Biochemist: The target is a DUF4440 domain-containing protein from Sphingomonadaceae. What is the site like?

Structural biologist: It is mostly a face of beta strands, with aromatic and aliphatic side chains, several arginines and adjoining loops. A 63-residue minibinder lays two helices across it.

Biochemist: The target sequence is: MAWLPYAATAALLLTPAPFAWAQVPPPPMPSADTGIAQRLIHAFAAKDADAYAALLADDVQVFEDGRSVAQNKAAWLKTFTPKLLATGVSFKLAPGYASAGRVLFIEYFNSLASWGRTPPADCCWTYDAVAYNVVAGKITVIRRLRGGTFRLDGNGDIAGN

The starting binder is: MLTPEERLEREYQRLGAELERLIDRLFDKNPDEWSEEDKEEFSRLVREAAEADYRLRLRRIRR

A model of the two together, with the target as the first chain:
């Protein structure tokens, strides 16, 4: 008769299955591909949306500060492509670190439409960490994590707090 | 022996390696499950790496 309590418990354990699907853990990566890092840097520097899109898996999962913001390539590109291509917006990837099928960058974001050649003395750069999970030569997960902003003083140096 | 630019470059590389190791530990976890200590360490490493990279670029412009 001990079987019946276990069967009821097992049914309860199966009930949360929809919540497990809503939390998409990144898969283990089979191997690093440092060629992806160079291609990402190139695509951002050139504002090459087609080159960027070619690196993504069709079912890429994108998270911003732990929130799922896209569950496939088409959805992500609809949001991100206009930002990448905007003439008043600058995206830059600092050289990343690649290991075990992951590529990590510092991603800078700044709207430079009003700045011309140099940033204003009191303007700031937003910086984020962006981790890319790579499987079979395609990006399968993107985690964008807000890092912060630094202020600049009148000489263009990073201002202290 | 190291120039200021070389020291910043080494600092950036070291910070990047530390950040990568932290992300390798945390990548497979739901971000809501990160400890406050891990969140603080992440924020510090990202900030320091971003500042080092910016200072490197600024020195190169001012050369």
């Amino acid at each position: 008769m001990a079987w019946l309590p276990y069967a009821a418990t097992a049914a309860l354990l199966l009930t949360p299955a929809p919540f497990a699907w809503a939390q998409v853990p990144p898969p283990p990566m089979p191997s690093a591909d440092t060629g992806i890092a160079q291609r990402l840097i190139h695509a951002f520097a050139a504002k090459d949306a087609d080159a960027y899109a070619a690196l993504l898996a069709d079912d890429v999962q994108v998270f911003e500060d732990g929130r799922s913001v896209a569950q496939n390539k088409a959805a992500w590109l609809k949001t991100f492509t206009p930002k990448l291509l905007a003439t008043g917006v600058s995206f830059k990837l600092a050289p990343g670190y690649a290991s075990a099928g992951r590529v990590l960058f510092i991603e800078y974001f700044n709207s430079l439409a009003s700045w011309g050649r140099t940033p204003p003395a009191d303007c700031c750069w937003t910086y984020d960490a962006v981790a890319y999970n790579v499987v079979a030569g395609k990006i399968t997960v993107i985690r964008r994590l807000r890092g912060g902003t630094f202020r600049l003083d009148g000489n263009g140096d990073i201002a202290g707090n | 022996m190291l120039t200021p630019e070389e020291r910043l470059e080494r600092e950036y590389q070291r910070l990047g390696a530390e950040l990568e190791r932290l992300i390798d530990r945390l990548f497979d976890k739901n971000p809501d499950e990160w400890s406050e200590e891990d969140k603080e360490e992440f924020s510090r490493l990202v900030r320091e790496a971003a500042e080092a990279d910016y200072r490197l670029r600024l020195r190169r412009i001012r050369r």

Structural biologist: All the structures and binding effects here are computed, not measured, and may be mistaken. Each variant is compared with its parent, the best design up to that point.

Biochemist: Does changing the binder's Phe42 to Tyr, in the second helix, leave predicted binding unchanged?

Structural biologist: No, it goes up, and this becomes the parent. The ring still packs against target Ala129 and Leu145, adds Arg146, and now hydrogen-bonds to the backbone of Leu145 and Arg146. The hydroxyl probably supplies a polar anchor without sacrificing packing.

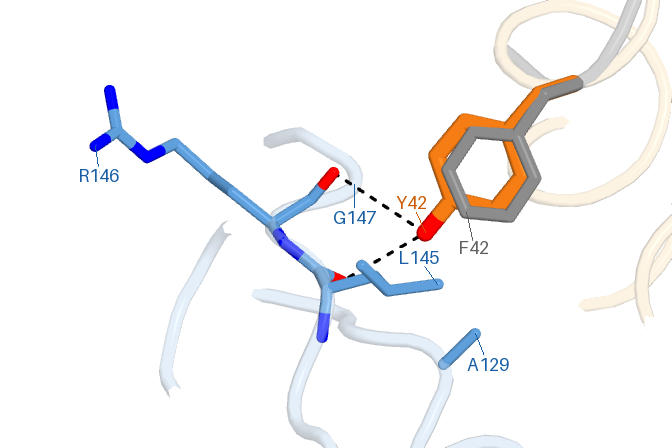
Phe42 to Tyr near target Ala129, Leu145 and Arg146, with the old side chain gray, the new one orange and target residues blue. Only one of the repeated predictions is pictured each time, with dashes for its possible hydrogen bonds; a bond that most other predictions lack is treated as absent in the text.

Biochemist: Comment on whether Gly16 to Ser with Asp53 to Asn favours or disfavours binding.

Structural biologist: The pair favours predicted binding and is kept. In the first helix, Gly16 only grazes target Tyr97, whereas serine rests against Gly96. In the second, Asn53 keeps the hydrogen bond to target Tyr108, with less packing and no charge. Binder Tyr12 loses a backbone hydrogen bond to Tyr97. Either substitution could supply the gain.

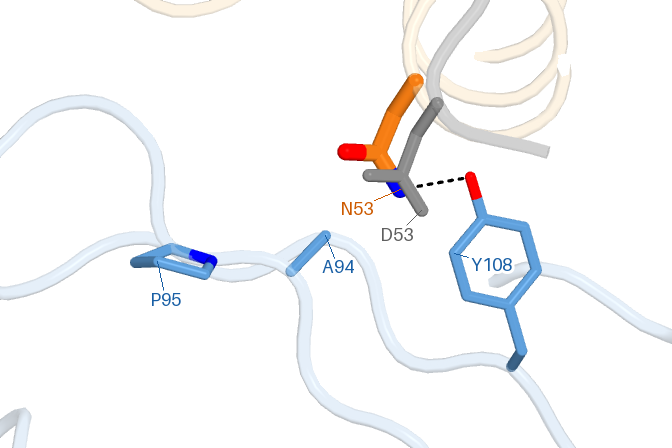
Asp53 to Asn, with target Ala94, Pro95 and Tyr108.

Biochemist: How would you tag Thr3 to Ser with Asn53 to Asp: better, worse or tie?

Structural biologist: Worse, by prediction. Neither residue at loop position 3 holds a contact with the target. Aspartate keeps the hydrogen bond to target Tyr108 and regains packing there, so those contacts don't explain the decline. A neutral side chain may suit position 53 better, though neither variant isolates it.

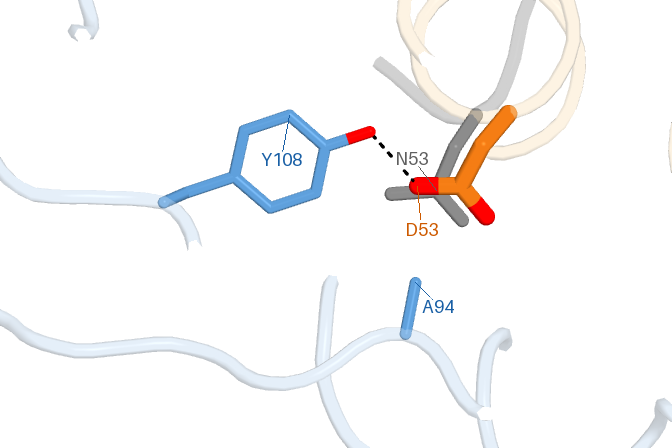
Asn53 to Asp, with target Ala94 and Tyr108.

Biochemist: Does Ala50 to Met, in the second helix, leave predicted binding unchanged?

Structural biologist: No, it falls sharply. Alanine nestles against target Tyr108 and Tyr127. Methionine keeps Tyr108 but trades Tyr127 for Phe150 and Ile158, while binder Arg47 loses Tyr127 and Arg62 loses its hydrogen bond to target Asn155. The helix seems to need a small residue here to sit close.

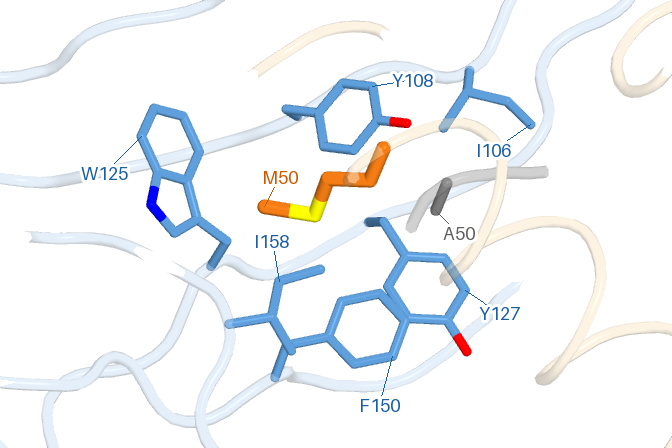
Ala50 to Met among target Tyr108, Tyr127, Phe150 and Ile158.

Biochemist: Does Ser16 to Phe favour or disfavour binding?

Structural biologist: It does neither in the predictions, so serine stays. The ring exchanges target Gly96 for Tyr97, Leu104, Phe105 and Ile106, while binder Val46 loses target Gly147. There is apparently room for bulk, but broader contact brings no net benefit.

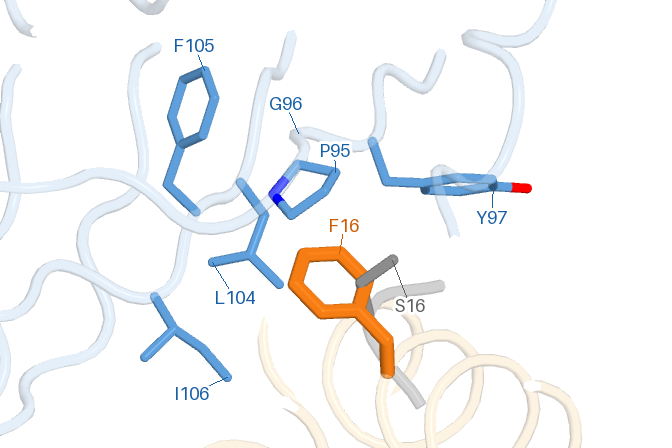
Ser16 to Phe, with target Gly96, Tyr97, Leu104, Phe105 and Ile106.

Biochemist: Tag Val46 to His, in the second helix.

Structural biologist: Far worse, as modelled. Valine packs on target Tyr127 and Gly147. Histidine adds Asp128 and Ala129, including a hydrogen bond to the Ala129 backbone. But binder Tyr42, Arg47 and Ala50 lose packing on Ala129, Tyr127 and Tyr108, respectively. The larger ring probably unsettles its neighbours.

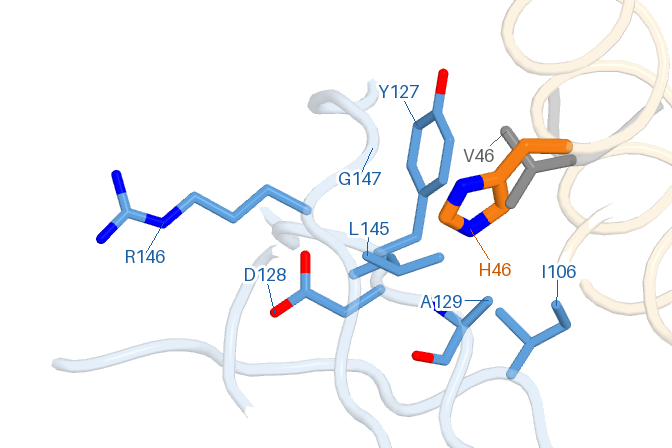
Val46 to His beside target Tyr127, Asp128, Ala129 and Gly147.

Biochemist: Do Ala49 to Arg and Arg62 to Phe, both in the second helix, leave predicted binding unchanged?

Structural biologist: No, it drops steeply, and no reliable pose emerges. In the parent, Ala49 touches target Ile106, while Arg62 forms a salt bridge with Asp157 and a hydrogen bond to the Asn155 backbone. Arginine might crowd position 49, and phenylalanine cannot make those polar bonds, but the effects are inseparable.

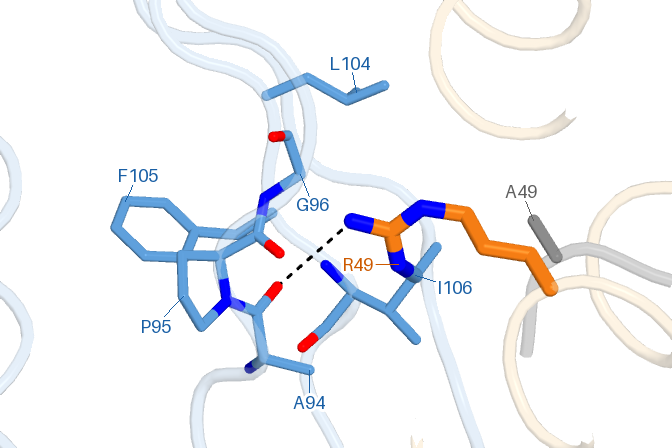
Ala49 to Arg, with target Ala94, Pro95, Leu104 and Ile106.

Biochemist: Comment on Ala50 to Ile together with Tyr54 to Ile.

Structural biologist: They strongly disfavour predicted binding, and the binder's placement is again uncertain. The parent's Tyr54, a turn beyond Ala50, packs on target Phe150, Leu152 and Ile158 and hydrogen-bonds to the Gly156 backbone. Isoleucine lacks that reach and hydroxyl, and at position 50 it adds branched bulk. Either could be responsible.

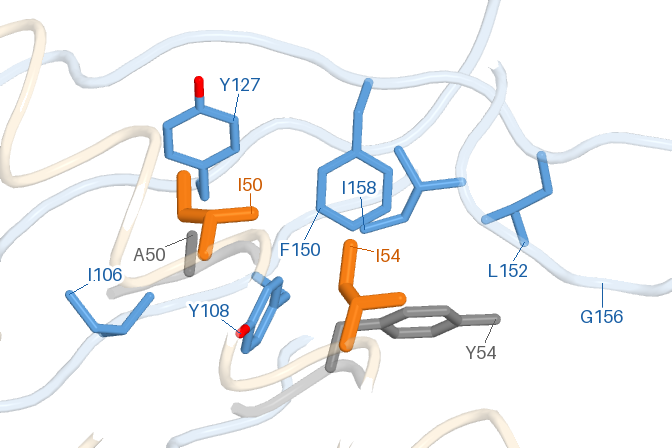
Ala50 to Ile and Tyr54 to Ile, laid onto the parent's pose near target Tyr108, Tyr127, Phe150 and Leu152.

Biochemist: Which tag fits Ala50 to Leu with Arg62 to Met?

Structural biologist: Far worse, in the predictions. Leucine adds target Ile106 and Phe150 but loses the backbone hydrogen bond to Tyr108. Methionine gives up Arg62's polar bonds and finds no lasting contact. The pose shifts, with binder Arg47 leaving Tyr127 and Tyr54 leaving Phe150. This fits crowding at 50, although losing Arg62 may contribute.

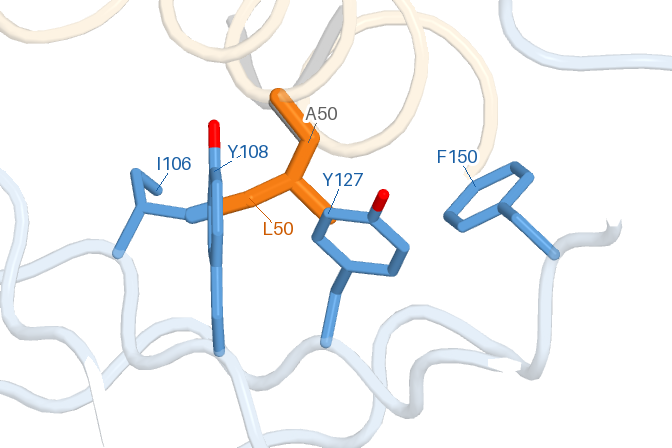
Ala50 to Leu among target Ile106, Tyr108, Tyr127 and Phe150.

Biochemist: Do Glu20 to Ala and Ile23 to Phe, in the first helix, leave predicted binding unchanged?

Structural biologist: No, it rises, and both are carried forward. Ile23 touches target Leu145, whereas phenylalanine also spans Leu104, Ala129, Ala131 and Arg143. Ala20 keeps target Tyr97 but gives up Leu104 and glutamate's salt bridge with Arg102. Filling that largely hydrophobic patch plausibly outweighs the loss, though neither substitution appears alone.

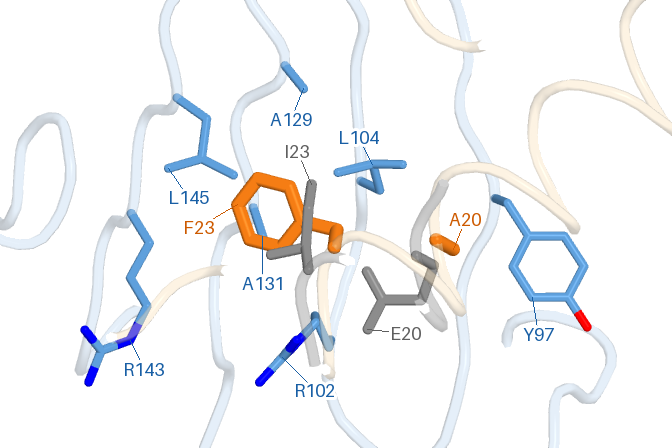
Ile23 to Phe and Glu20 to Ala, with target Tyr97, Arg102, Leu104, Ala131 and Leu145.

Biochemist: Does Asn30 to Arg, in the connecting loop, favour or disfavour binding?

Structural biologist: Neither, by prediction, so the parent stands. Asparagine only brushes target Asp65. Arginine lies against target Arg67, where like charges may offset the packing. Binder Ser16 gains a hydrogen bond to the target's Tyr97 backbone without evident benefit.

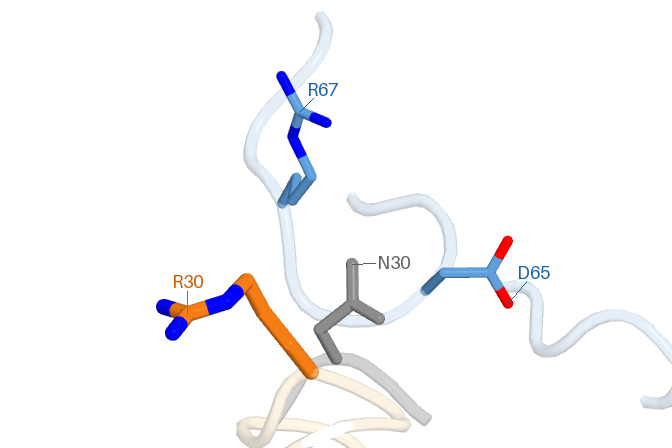
Asn30 to Arg, with target Asp65 and Arg67.

Biochemist: Better, worse or tie for Phe27 to Val, in the first helix?

Structural biologist: A predicted tie, and phenylalanine stays. Both side chains pack on target Arg143, and binder Ser16 picks up contact with Tyr97. In this parent, a smaller hydrophobic residue seems sufficient.

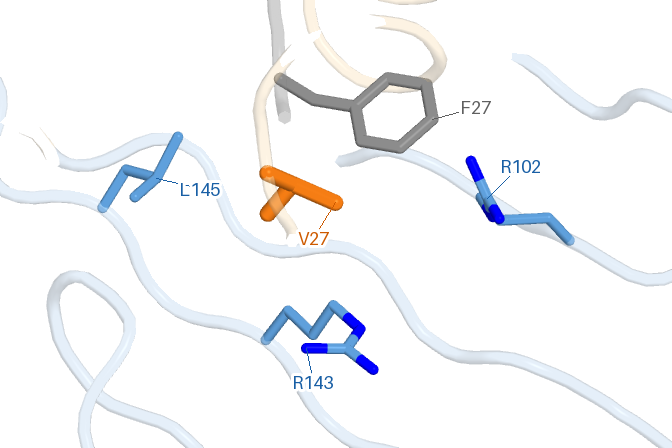
Phe27 to Val, with target Arg102, Arg143 and Leu145.

Biochemist: Does Leu19 to Gln, in the same helix, leave predicted binding unchanged?

Structural biologist: No, it goes down. Leucine packs on target Leu104, while glutamine merely skims Ile106 and Ala129. Binder Phe23 also loses target Arg143, although Ser16 gains its hydrogen bond to Tyr97. A polar amide probably replaces leucine's hydrophobic fit poorly.

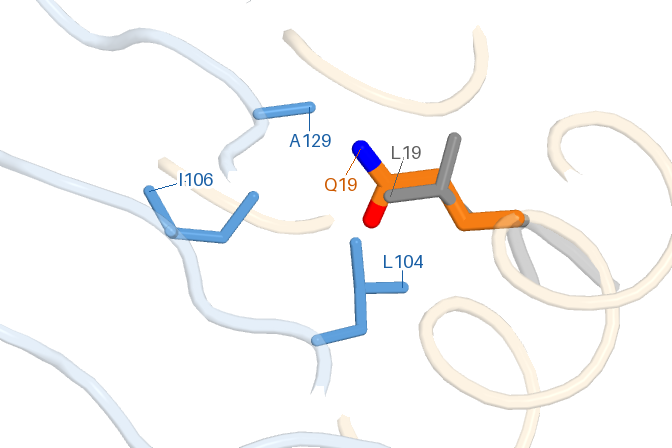
Leu19 to Gln near target Leu104, Ile106 and Ala129.

Biochemist: Comment on Asn30 to Arg combined with Val46 to Leu.

Structural biologist: They disfavour modelled binding. Arg30 touches target Gly66. Leu46 keeps Tyr127 and exchanges Gly147 for Ile106, Asp128 and Ala129, while binder Asn53 loses target Ala94. Since Arg30 alone makes little difference, leucine is the likelier cause. With histidine, it suggests that valine's compact shape matters.

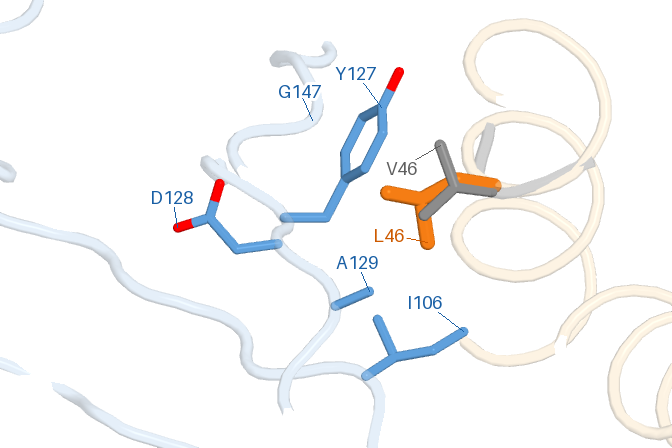
Val46 to Leu among target Ile106, Tyr127, Asp128, Ala129 and Gly147.

Biochemist: Tag Asn30 to Arg with Ala49 to Ile.

Structural biologist: Far worse, as computed. Arg30 touches target Gly66 and sits near the like-charged Arg67. Ile49 still contacts Ile106, but binder Arg55 loses target Ile158, and Arg62 loses its bonds to Asn155 and Asp157, with binder Arg59 taking over the salt bridge. Given the tie for Arg30 alone, I suspect bulk at 49 disturbs the helix's seating.

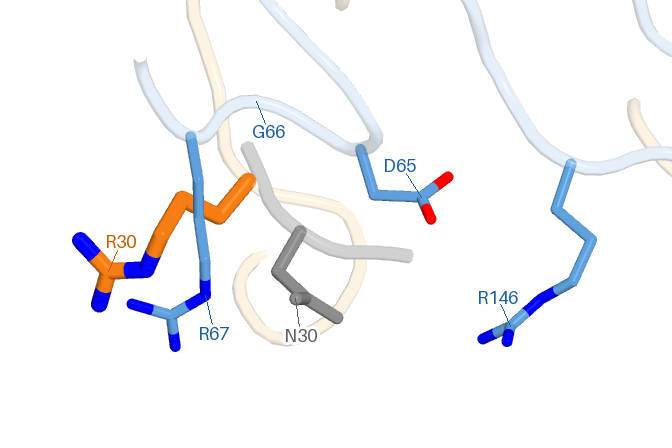
Asn30 to Arg, with target Asp65, Gly66, Arg67 and Arg146.

Biochemist: Does Leu19 to Tyr leave predicted binding unchanged?

Structural biologist: No, it declines. Tyrosine packs on target Phe105, Ile106 and Ala129 and hydrogen-bonds to the Phe105 backbone, but abandons Leu104. As with glutamine, binder Phe23 loses Arg143. Leucine's particular fit seems worth more than the added contacts.

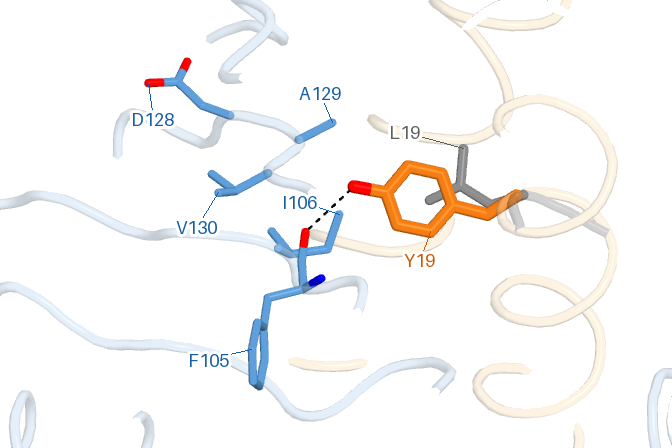
Leu19 to Tyr, with target Phe105, Ile106 and Ala129.

Biochemist: Does Leu22 to Ala, in the first helix, favour or disfavour binding?

Structural biologist: It favours predicted binding and joins the parent. Neither residue steadily touches the target, so the effect is presumably indirect. Binder Leu26 gains target Leu145, Phe27 gains Phe63, and Ser16 hydrogen-bonds to the Tyr97 backbone, while Pro31 loses Asp65 and Asn53 loses Ala94. Alanine may let the helix settle differently, but the contacts don't establish why.

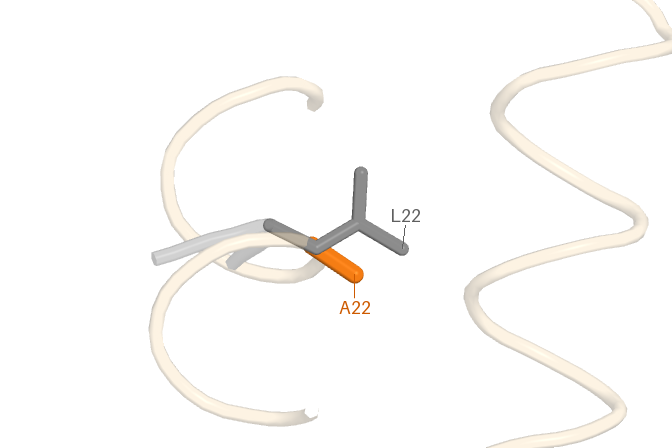
Leu22 to Ala, with no target residue close enough to draw.

Biochemist: How would you tag Leu58 to Ala with Arg62 to Asn, late in the second helix?

Structural biologist: Worse, by prediction. Ala58 loses leucine's faint contact with target Gly156 and Asp157. Asn62 only grazes Trp125, Leu152 and Gly156, forfeiting the Asp157 salt bridge and Asn155 hydrogen bond. Binder Ser16 also loses its bond to Tyr97. Arginine's charge and reach look like the larger loss, but that remains an inference.

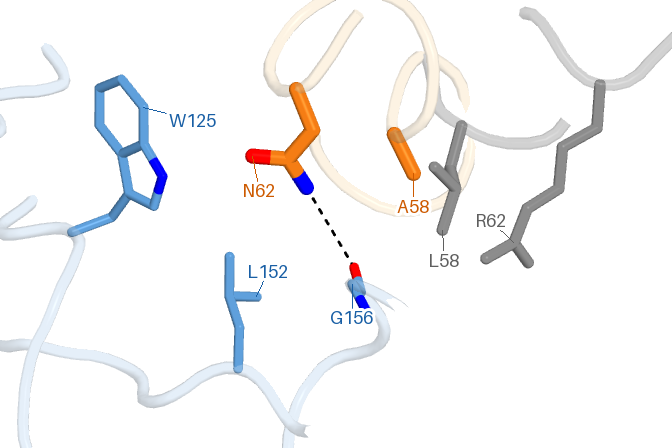
Arg62 to Asn and Leu58 to Ala, with target Trp125, Leu152 and Gly156.

Biochemist: Do Asp32 to Ser, in the loop, and Tyr54 to Trp leave predicted binding unchanged?

Structural biologist: Yes, roughly, so neither is kept. Serine loses the salt bridge to target Arg67. Tryptophan preserves tyrosine's contacts and adds target Lys92, Tyr108 and Trp125, but binder Arg55 loses Ile158 and Arg57 approaches the like-charged Lys92. Gains and losses may cancel, or both substitutions may matter little.

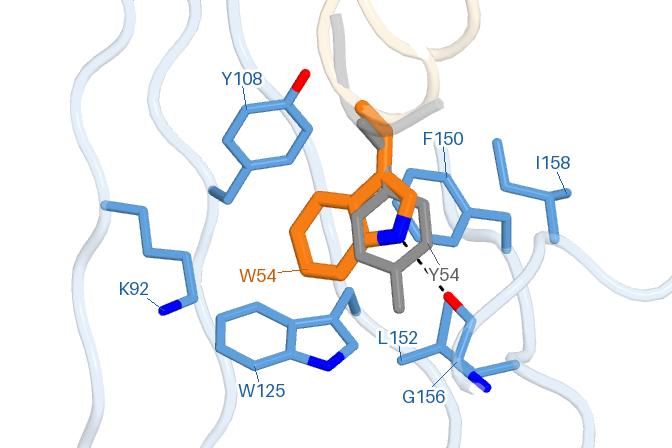
Tyr54 to Trp among target Lys92, Tyr108, Trp125, Phe150, Leu152 and Ile158.

Biochemist: Which design comes out best overall?

Structural biologist: The one combining Gly16 to Ser, Glu20 to Ala, Leu22 to Ala, Ile23 to Phe, Phe42 to Tyr and Asp53 to Asn. It is predicted to bind far better than the start, with a confidently modelled interface.

Its sequence is: MLTPEERLEREYQRLSAELARAFDRLFDKNPDEWSEEDKEEYSRLVREAAEANYRLRLRRIRR

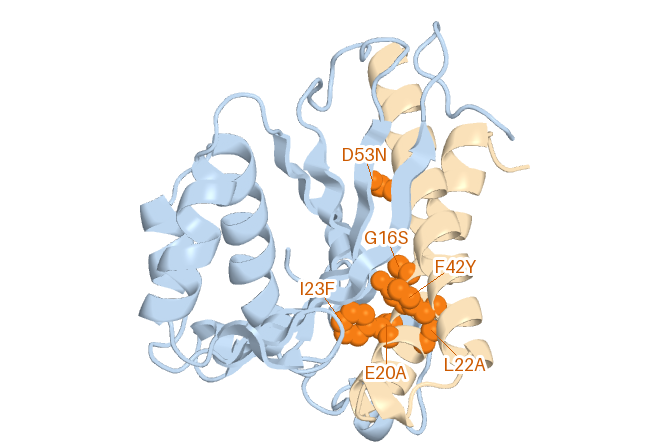
The final complex, with the target pale blue, the binder pale orange and side chains that differ from the start as orange spheres.

Biochemist: So what does this target want from a binder?

Structural biologist: On the binder's first helix, the predictions favour Leu19 against target Leu104, and aromatic Phe23 over the neighbouring hydrophobic patch, the latter as a pair with Ala20. Alanine suits position 22, while 16 and 27 tolerate different sizes.

On the second helix, they favour Tyr42 bonding to the target's Leu145 and Arg146 backbone, compact Val46, and alanines at 49 and 50. With less certainty, they favour neutral Asn53 beside target Tyr108, an aromatic hydrogen-bond donor at 54 against Phe150, Leu152 and Ile158, and Arg62 reaching Asp157.

Avoid enlarging 46, 49 or 50, or putting glutamine or tyrosine at 19. In these models, extra contacts often come at the cost of those that neighbouring residues already make.